Biochemist: How does a nanobody grip a site where acidic and basic side chains lie among tyrosines and aliphatic groups? The target is a GIY-YIG domain-containing protein.

Target sequence: MFYYVYVLQSEKDKKFYVGYTSNLKERIKKYNAGGVKSTQNRRPLKLIYFEGCLNIDDALRREKYLKTTYGKRYIKKRLKNYLIDIF

Starting nanobody: EVQLLESGGGEVQPGGSLRLSCAASGFTLSLIAMSWYRQAPGKQREWVSTINRDGRTYYAESVKGRFTISRDNAKNTLYLQMSSLRAEDTAVYYCARPESNDEPPDDPSEVAVWGQGTLVTVKP

Folding the sequences together gives this model.
């Protein structure tokens, strides 16, 4: 089965939020329903990027990296055209 | 195959101490938040403690100052050191891996993998 690492962007503060899940659709619904304490005051949250892989440790290491300042710089570069379009 | 195997439960006198162990296989436990839960007879399963992947620890108010969560990354094993045990600590204790790394889940429905549990009995 696939394990997902994803990036949400808050429409309120425009900042990124990185997470991990094995069930992407259900997890995204939970964020916008206010069921995740760390993001409930930052809603709405938009899914802007995700990656999938078959090994859970690979996904967890990737999530750790993407939560760092360096990982967020990677995402900004990776999504350059999308992020320019929505300014 | 992902497994969580608890051990270390048993009978203890009030005021006594026990150390629970949870051996993890199929994943590296230091890459994800790990938790202990407990279920007393006739009650709902309740959150006890969490250690985040960066090593920060969190405790339910009822156990704060008496219980210590820790891990040994070389052994891929989670621990719960329990001291000053009371009758109300009697429960089956469960090791838990969450569905995500957002924050410690205090809701059992956020757990992706449970261990089979280990019984702790504090004598009256």
């Amino acid at each position: 089965m696939f394990y997902y690492v994803y990036v949400l962007q808050s429409e309120k503060d425009k900042k990124f939020y990185v997470g991990y899940t094995s069930n992407l659709k259900e997890r995204i619904k939970k964020y916008n329903a206010g069921g995740v304490k760390s993001t409930q005051n930052r809603r709405p949250l938009k899914l802007i990027y995700f990656e999938g892989c078959l090994n859970i440790d690979d996904a967890l290491r990737r999530e750790k990296y993407l939560k760092t300042t360096y990982g967020k710089r990677y995402i900004k570069k990776r999504l350059k055209n999308y992020l320019i379009d929505i300014f | 195959e992902v497994q969580l195997l608890e051990s270390g439960g048993g009978e203890v006198q009030p005021g006594g101490s026990l150390r629970l162990s949870c051996a993890a296989s199929g994943f590296t436990l230091s890459l994800i938040a790990m938790s202990w839960y407990r279920q007393a007879p006739g009650k709902q399963r309740e959150w006890v403690s969490t250690i985040n992947r960066d090593g920060r620890t969190y405790y339910a108010e009822s156990v704060k100052g008496r219980f210590t969560i820790s891990r040994d990354n070389a052994k891929n094993t989670l621990y719960l050191q329990m001291s000053s045990l009371r009758a109300e600590d009697t429960a089956v204790y469960y090791c838990a891996r969450p569905e995500s790394n957002d924050e410690p889940p205090d809701d059992p429905s956020e757990v992706a993998v449970w261990g089979q549990g280990t019984l702790v009995t504090v004598k009256p």

Structural biologist: It has to balance charge, hydrogen bonding and shape. The structures and effects on binding here are all computed, so treat them as plausible estimates rather than measurements. Numbering runs sequentially along each chain.

Biochemist: What does Glu99Lys do in CDR3?

Structural biologist: Glu99 hydrogen-bonds to target Thr21 and Ser22. The change is expected to help and enters the working design. Lysine only grazes target Tyr20, Thr21 and Arg27, so the benefit may come from charge rather than close contact.

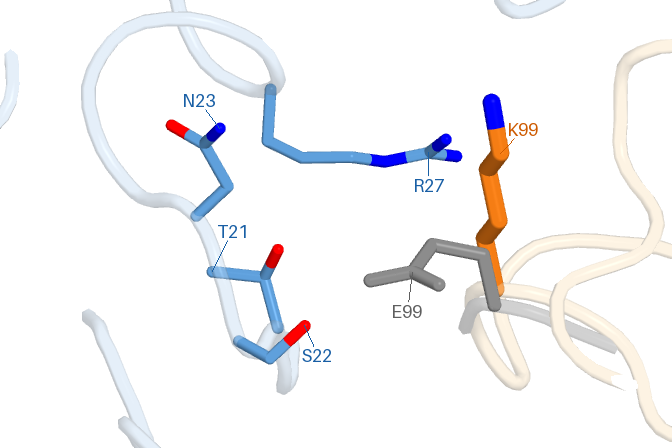
Glu99Lys, with the old side chain gray, the new one orange, and target Thr21, Ser22, Asn23 and Arg27 blue. The close-ups each come from a single predicted structure, whose polar contacts are dashed; the text follows the consensus of the predictions, so the two can differ.

Biochemist: And Ser100Met + Asp102Trp?

Structural biologist: Ser100 hydrogen-bonds to target Arg27. Asp102 forms a salt bridge with that arginine, hydrogen-bonds to target Tyr17 and Tyr31, and rests against Val36. The pair is predicted to be strongly deleterious and is dropped. No reliable bound arrangement emerges; probably this polar pocket cannot accommodate one or both bulky replacements.

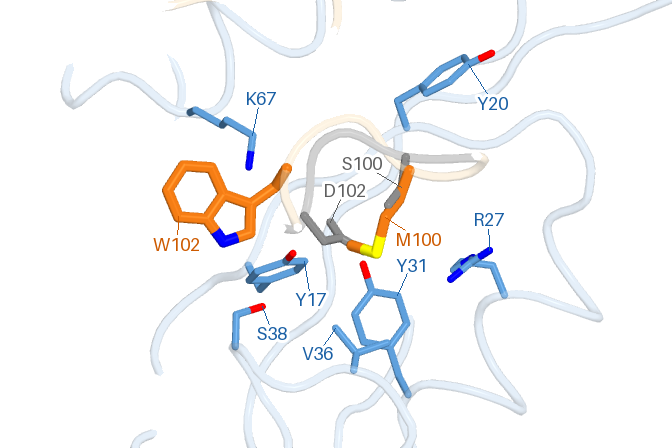
Ser100Met + Asp102Trp, with target Tyr17, Arg27, Tyr31 and Val36.

Biochemist: What about Ser100Glu alone?

Structural biologist: This replaces the hydroxyl that bonds to target Arg27. It is expected to hurt badly, so serine stays. Glutamate pairs with Arg27 and hydrogen-bonds to target Tyr6, Tyr17 and Tyr31, but binder Asp102 loses its bond to Tyr31 and its contact with Val36. Despite new hydrogen bonds elsewhere in the loop, the two acids seem to compete for one pocket.

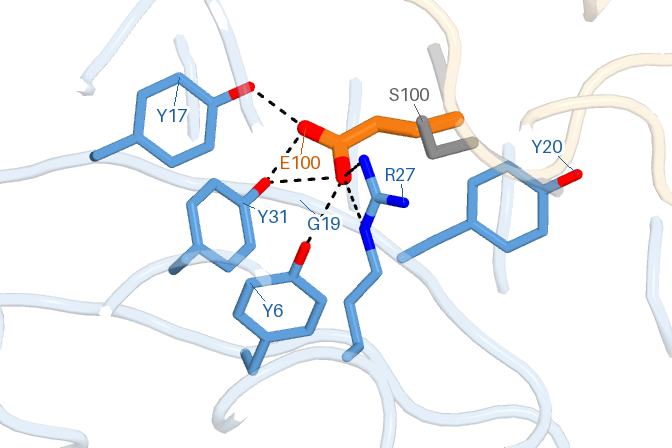
Ser100Glu, with target Tyr6, Tyr17, Arg27 and Tyr31.

Biochemist: How does Asn52Met + Pro98Ala fare?

Structural biologist: Neither Asn52 in CDR2 nor Pro98 in CDR3 touches the target consistently. The variant is expected to be a stronger binder, and both changes are kept. The new residues make no lasting contact either, though binder Glu103 now leans on target Val36. The contacts don't clearly explain the gain or show which change matters.

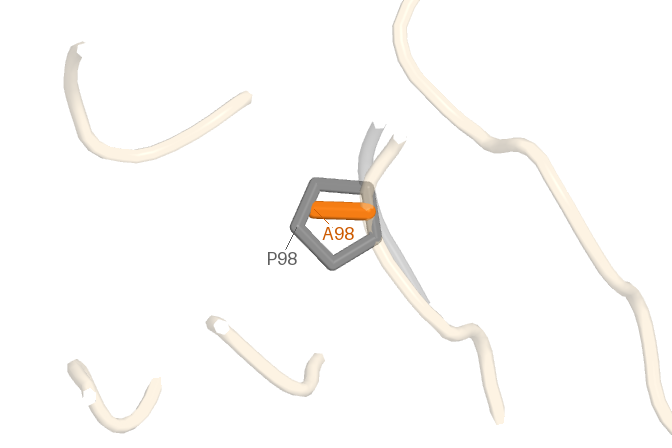
Pro98Ala, with no target residue near enough to draw.

Biochemist: The next round is Ile32Leu + Arg53Phe.

Structural biologist: Ile32 in CDR1 sits against target Tyr20 and Leu60. Arg53 in CDR2 pairs with target Glu63, hydrogen-bonds to the Leu60 backbone and lies along Lys64. The combination is expected to hurt and is set aside. Leucine keeps both neighbours, while phenylalanine has no steady partner. Either altered shape or lost arginine contacts could be responsible.

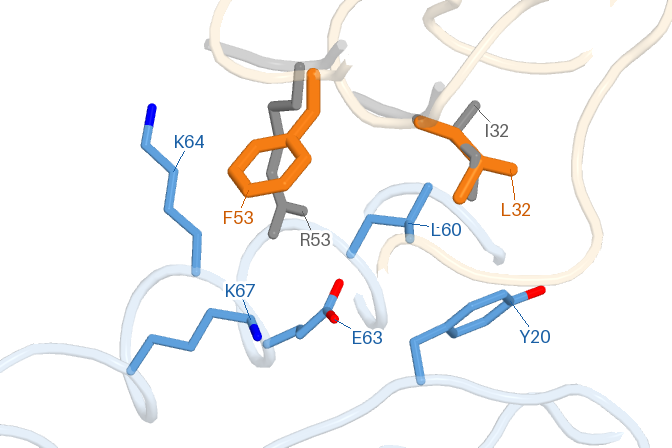
Ile32Leu + Arg53Phe, with target Tyr20, Leu60, Glu63 and Lys64.

Biochemist: And Arg53Leu + Asp102Ser?

Structural biologist: The original residues form salt bridges with target Glu63 and Arg27, respectively. A much weaker binder is expected, so neither change stays. Leucine disengages, and serine hydrogen-bonds to target Arg27 and Tyr31 without reaching Tyr17. I suspect the missing carboxylate, though this round doesn't isolate it.

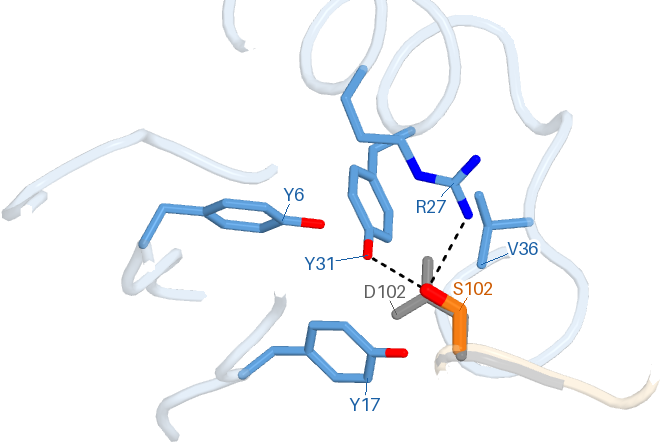
Asp102Ser, with target Tyr17, Arg27, Tyr31 and Val36.

Biochemist: What happens with Leu31Tyr in CDR1?

Structural biologist: Leu31 nestles against target Asp57, Leu60 and Arg61. The change is predicted to be neutral and isn't adopted. Tyrosine still covers Asp57 and Leu60, which may be enough, although binder Arg53 loses its salt bridge and sits near the positive target Lys64.

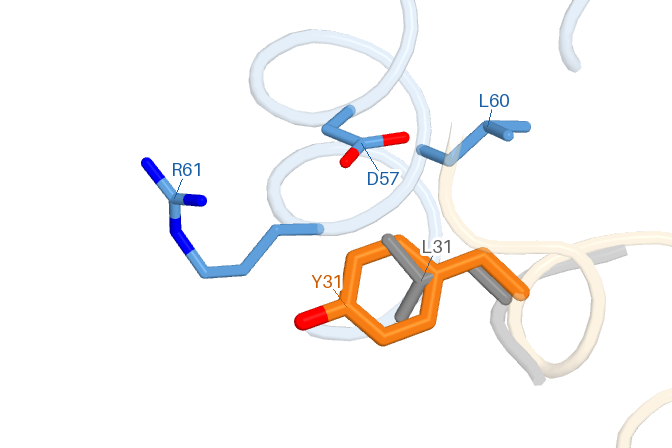
Leu31Tyr, with target Asp57, Leu60 and Arg61.

Biochemist: And next door, Ile32Glu?

Structural biologist: Ile32 covers target Tyr20 and Leu60. Glutamate is predicted to be highly deleterious, so isoleucine remains. The complex cannot be modelled with confidence, plausibly because burying a charge against that hydrophobic patch is costly.

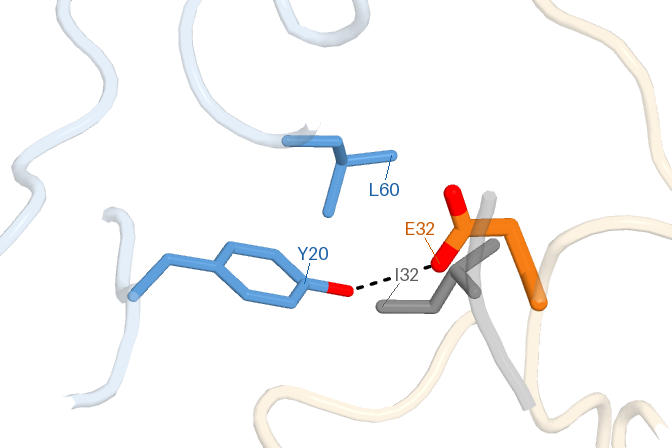
Ile32Glu, with target Tyr20 and Leu60.

Biochemist: What about Thr28His + Ile32Leu?

Structural biologist: Thr28 in CDR1 hydrogen-bonds to target Asp57 through both backbone and side chain, while Ile32 touches target Tyr20 and Leu60. Together the changes are expected to hurt greatly and are discarded. Histidine preserves the bonds and presses against Asp57, but leucine now misses Tyr20. The larger histidine may shift the loop, though neither change is tested alone.

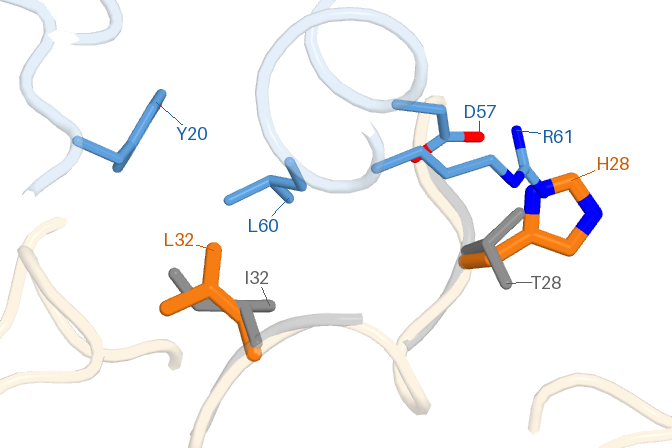
Thr28His + Ile32Leu, with target Tyr20, Asp57 and Leu60.

Biochemist: What does Arg53Ser do by itself?

Structural biologist: Arg53 reaches target Leu60, Glu63 and Lys64. Replacing it is predicted to be neutral, and the working design stays as it is. Serine makes no persistent contact, suggesting that arginine's interactions barely repay the cost of desolvating and ordering it. That points toward Ile32Leu and Asp102Ser in the earlier pairs, although hydrophobic residues at position 53 could carry their own penalty.

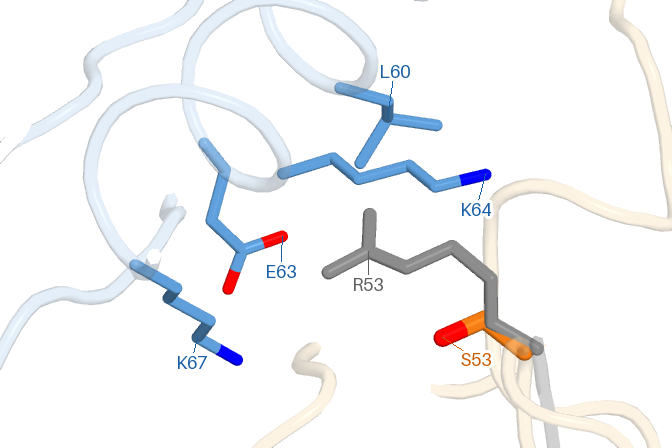
Arg53Ser, with target Leu60, Glu63 and Lys64.

Biochemist: And Arg53Asn + Pro105Thr?

Structural biologist: Arg53 has those same partners, and Pro105 in CDR3 has no regular one. This pair is predicted to be beneficial and joins the working design. Neither new residue settles on the target, but binder Glu103 gains a hydrogen bond to target Ser38. An indirect adjustment of CDR3 is possible, with the credit unresolved.

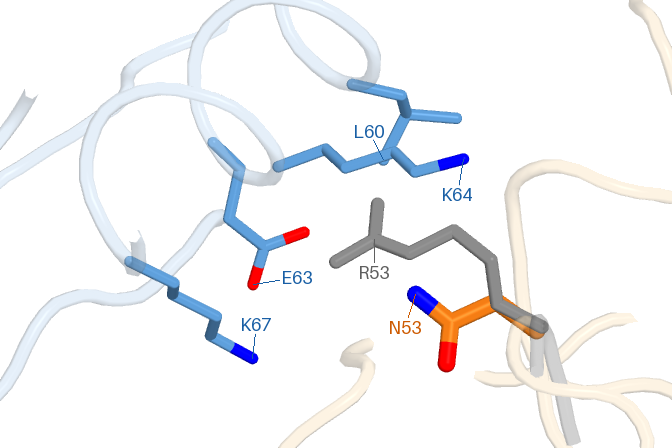
Arg53Asn, with target Leu60, Glu63 and Lys64.

Biochemist: How about Asn101Asp in CDR3?

Structural biologist: Asn101 hydrogen-bonds to target Glu63. The variant is expected to be a far weaker binder and is rejected. Aspartate puts a negative charge beside Glu63, and binder Glu103 loses its new bond to target Ser38. With the shape nearly unchanged, trading a hydrogen-bond donor for repulsion is the likely cause.

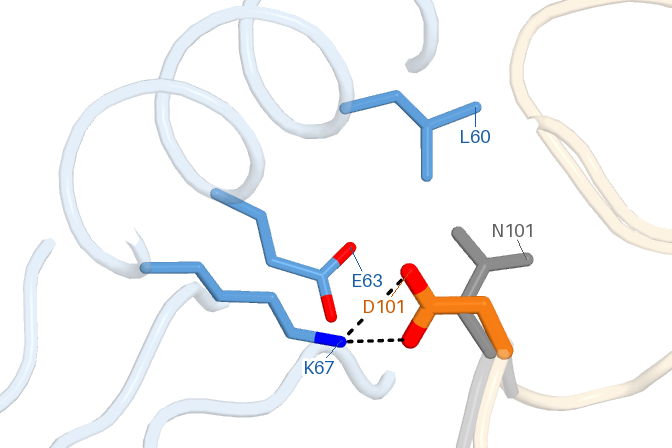
Asn101Asp, with target Leu60, Glu63 and Lys67.

Biochemist: And Phe27Val in CDR1?

Structural biologist: Phe27 only brushes target Ile56 and Asp57. The change is expected to make little difference, so phenylalanine stays. Valine rests against Ile56, but this position seems peripheral.

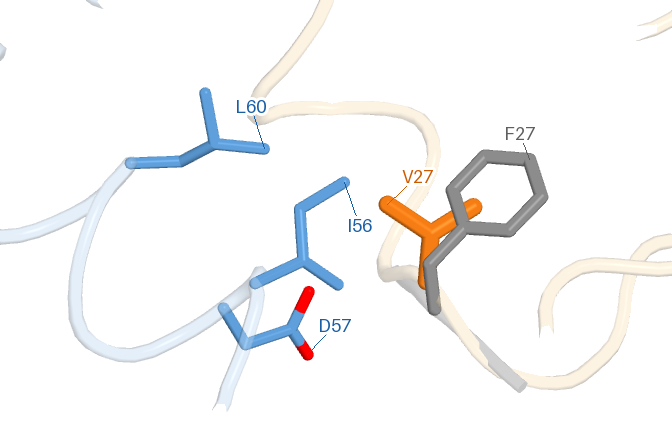
Phe27Val, with target Ile56, Asp57 and Leu60.

Biochemist: What does Lys99Glu do in this background?

Structural biologist: In the working design, Lys99 forms a salt bridge with target Glu26. Reverting is expected to hurt, so lysine is retained. Glutamate recovers its hydrogen bonds to target Thr21 and Ser22, but a positive charge apparently suits the neighbourhood of Glu26 better, consistent with the first round.

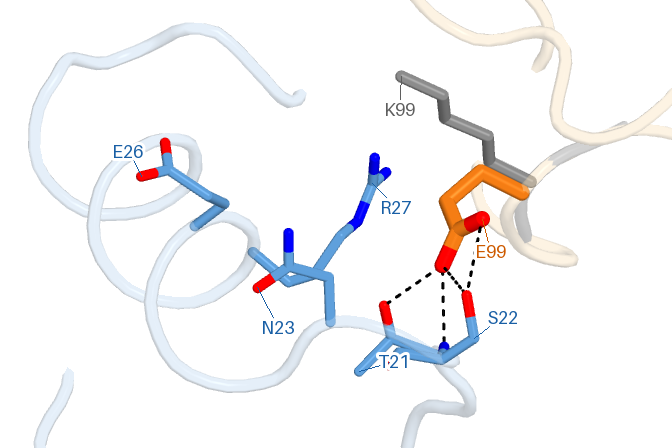
Lys99Glu, with target Thr21, Ser22, Glu26 and Arg27.

Biochemist: And Asn101Tyr?

Structural biologist: Asn101 offers its amide to target Glu63. Tyrosine is predicted to be severely deleterious and isn't kept. No dependable binding geometry is found, perhaps because the ring is too large for the space.

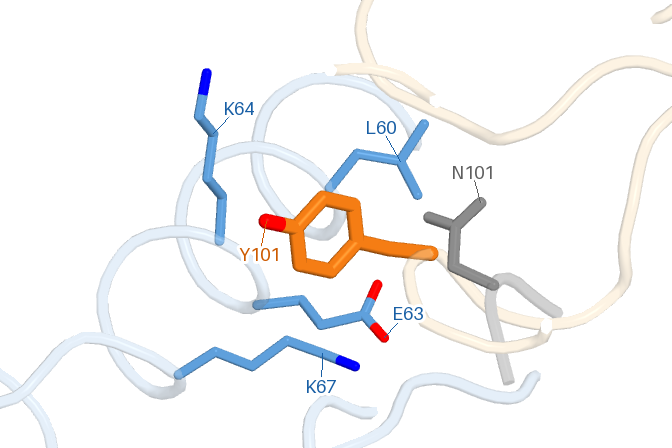
Asn101Tyr, with target Leu60, Glu63, Lys64 and Lys67.

Biochemist: What about Asp102Asn + Glu103Arg?

Structural biologist: Asp102 links target Arg27, Tyr17 and Tyr31. Glu103 lies against target Val36 and Lys37, bonding to the backbone of Lys37 and Ser38 and to the Ser38 hydroxyl. A much weaker binder is expected, and both acids stay. Asparagine hydrogen-bonds to target Tyr31, Lys67 and the Val18 backbone but lacks the salt bridge, while arginine bonds only to the target's Gly35 backbone. These contacts probably cannot replace those of the carboxylates, though the two effects can't be separated.

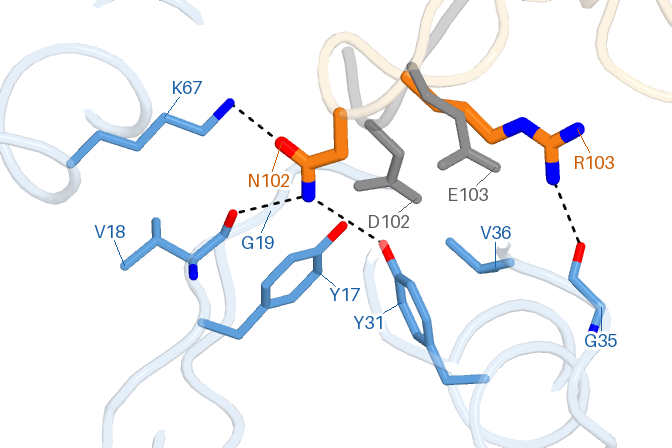
Asp102Asn + Glu103Arg, with target Tyr17, Val18, Tyr31, Gly35 and Lys67.

Biochemist: Which design ranks highest overall?

Structural biologist: The one carrying Asn52Met + Arg53Asn + Pro98Ala + Glu99Lys + Pro105Thr. It is expected to be a much stronger binder than the start, and its interface is modelled with confidence.

Its sequence: EVQLLESGGGEVQPGGSLRLSCAASGFTLSLIAMSWYRQAPGKQREWVSTIMNDGRTYYAESVKGRFTISRDNAKNTLYLQMSSLRAEDTAVYYCARAKSNDEPTDDPSEVAVWGQGTLVTVKP

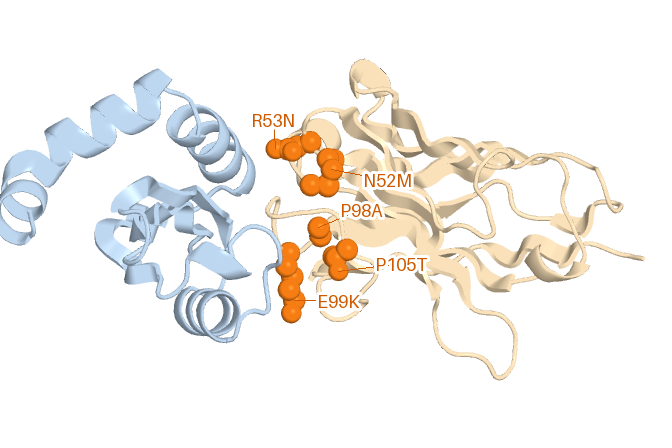
The whole final complex, with the target pale blue, the binder pale orange and side chains that differ from the start as orange spheres.

Biochemist: So what does this target want from a binder?

Structural biologist: In CDR3, the predictions favor closely fitted polar residues: Asp102 among target Arg27, Tyr17 and Tyr31, a small Ser100 beside it, and a neutral Asn101 facing target Glu63. They prefer lysine to glutamate at binder position 99, near target Glu26. Binder Glu103 holds the target's Val36 to Ser38 loop, and binder Glu110 pairs with target Arg27 and Lys30, though neither is varied alone.

In CDR1, they favor hydrophobic Ile32 against target Tyr20 and Leu60, with binder Thr28 bonding to target Asp57. Binder positions 27, 31 and 53 look more tolerant. They argue against acids at positions 32, 100 and 101, bulky replacements across 100 to 102, and combinations that remove the charge of Asp102, even when new contacts appear in exchange.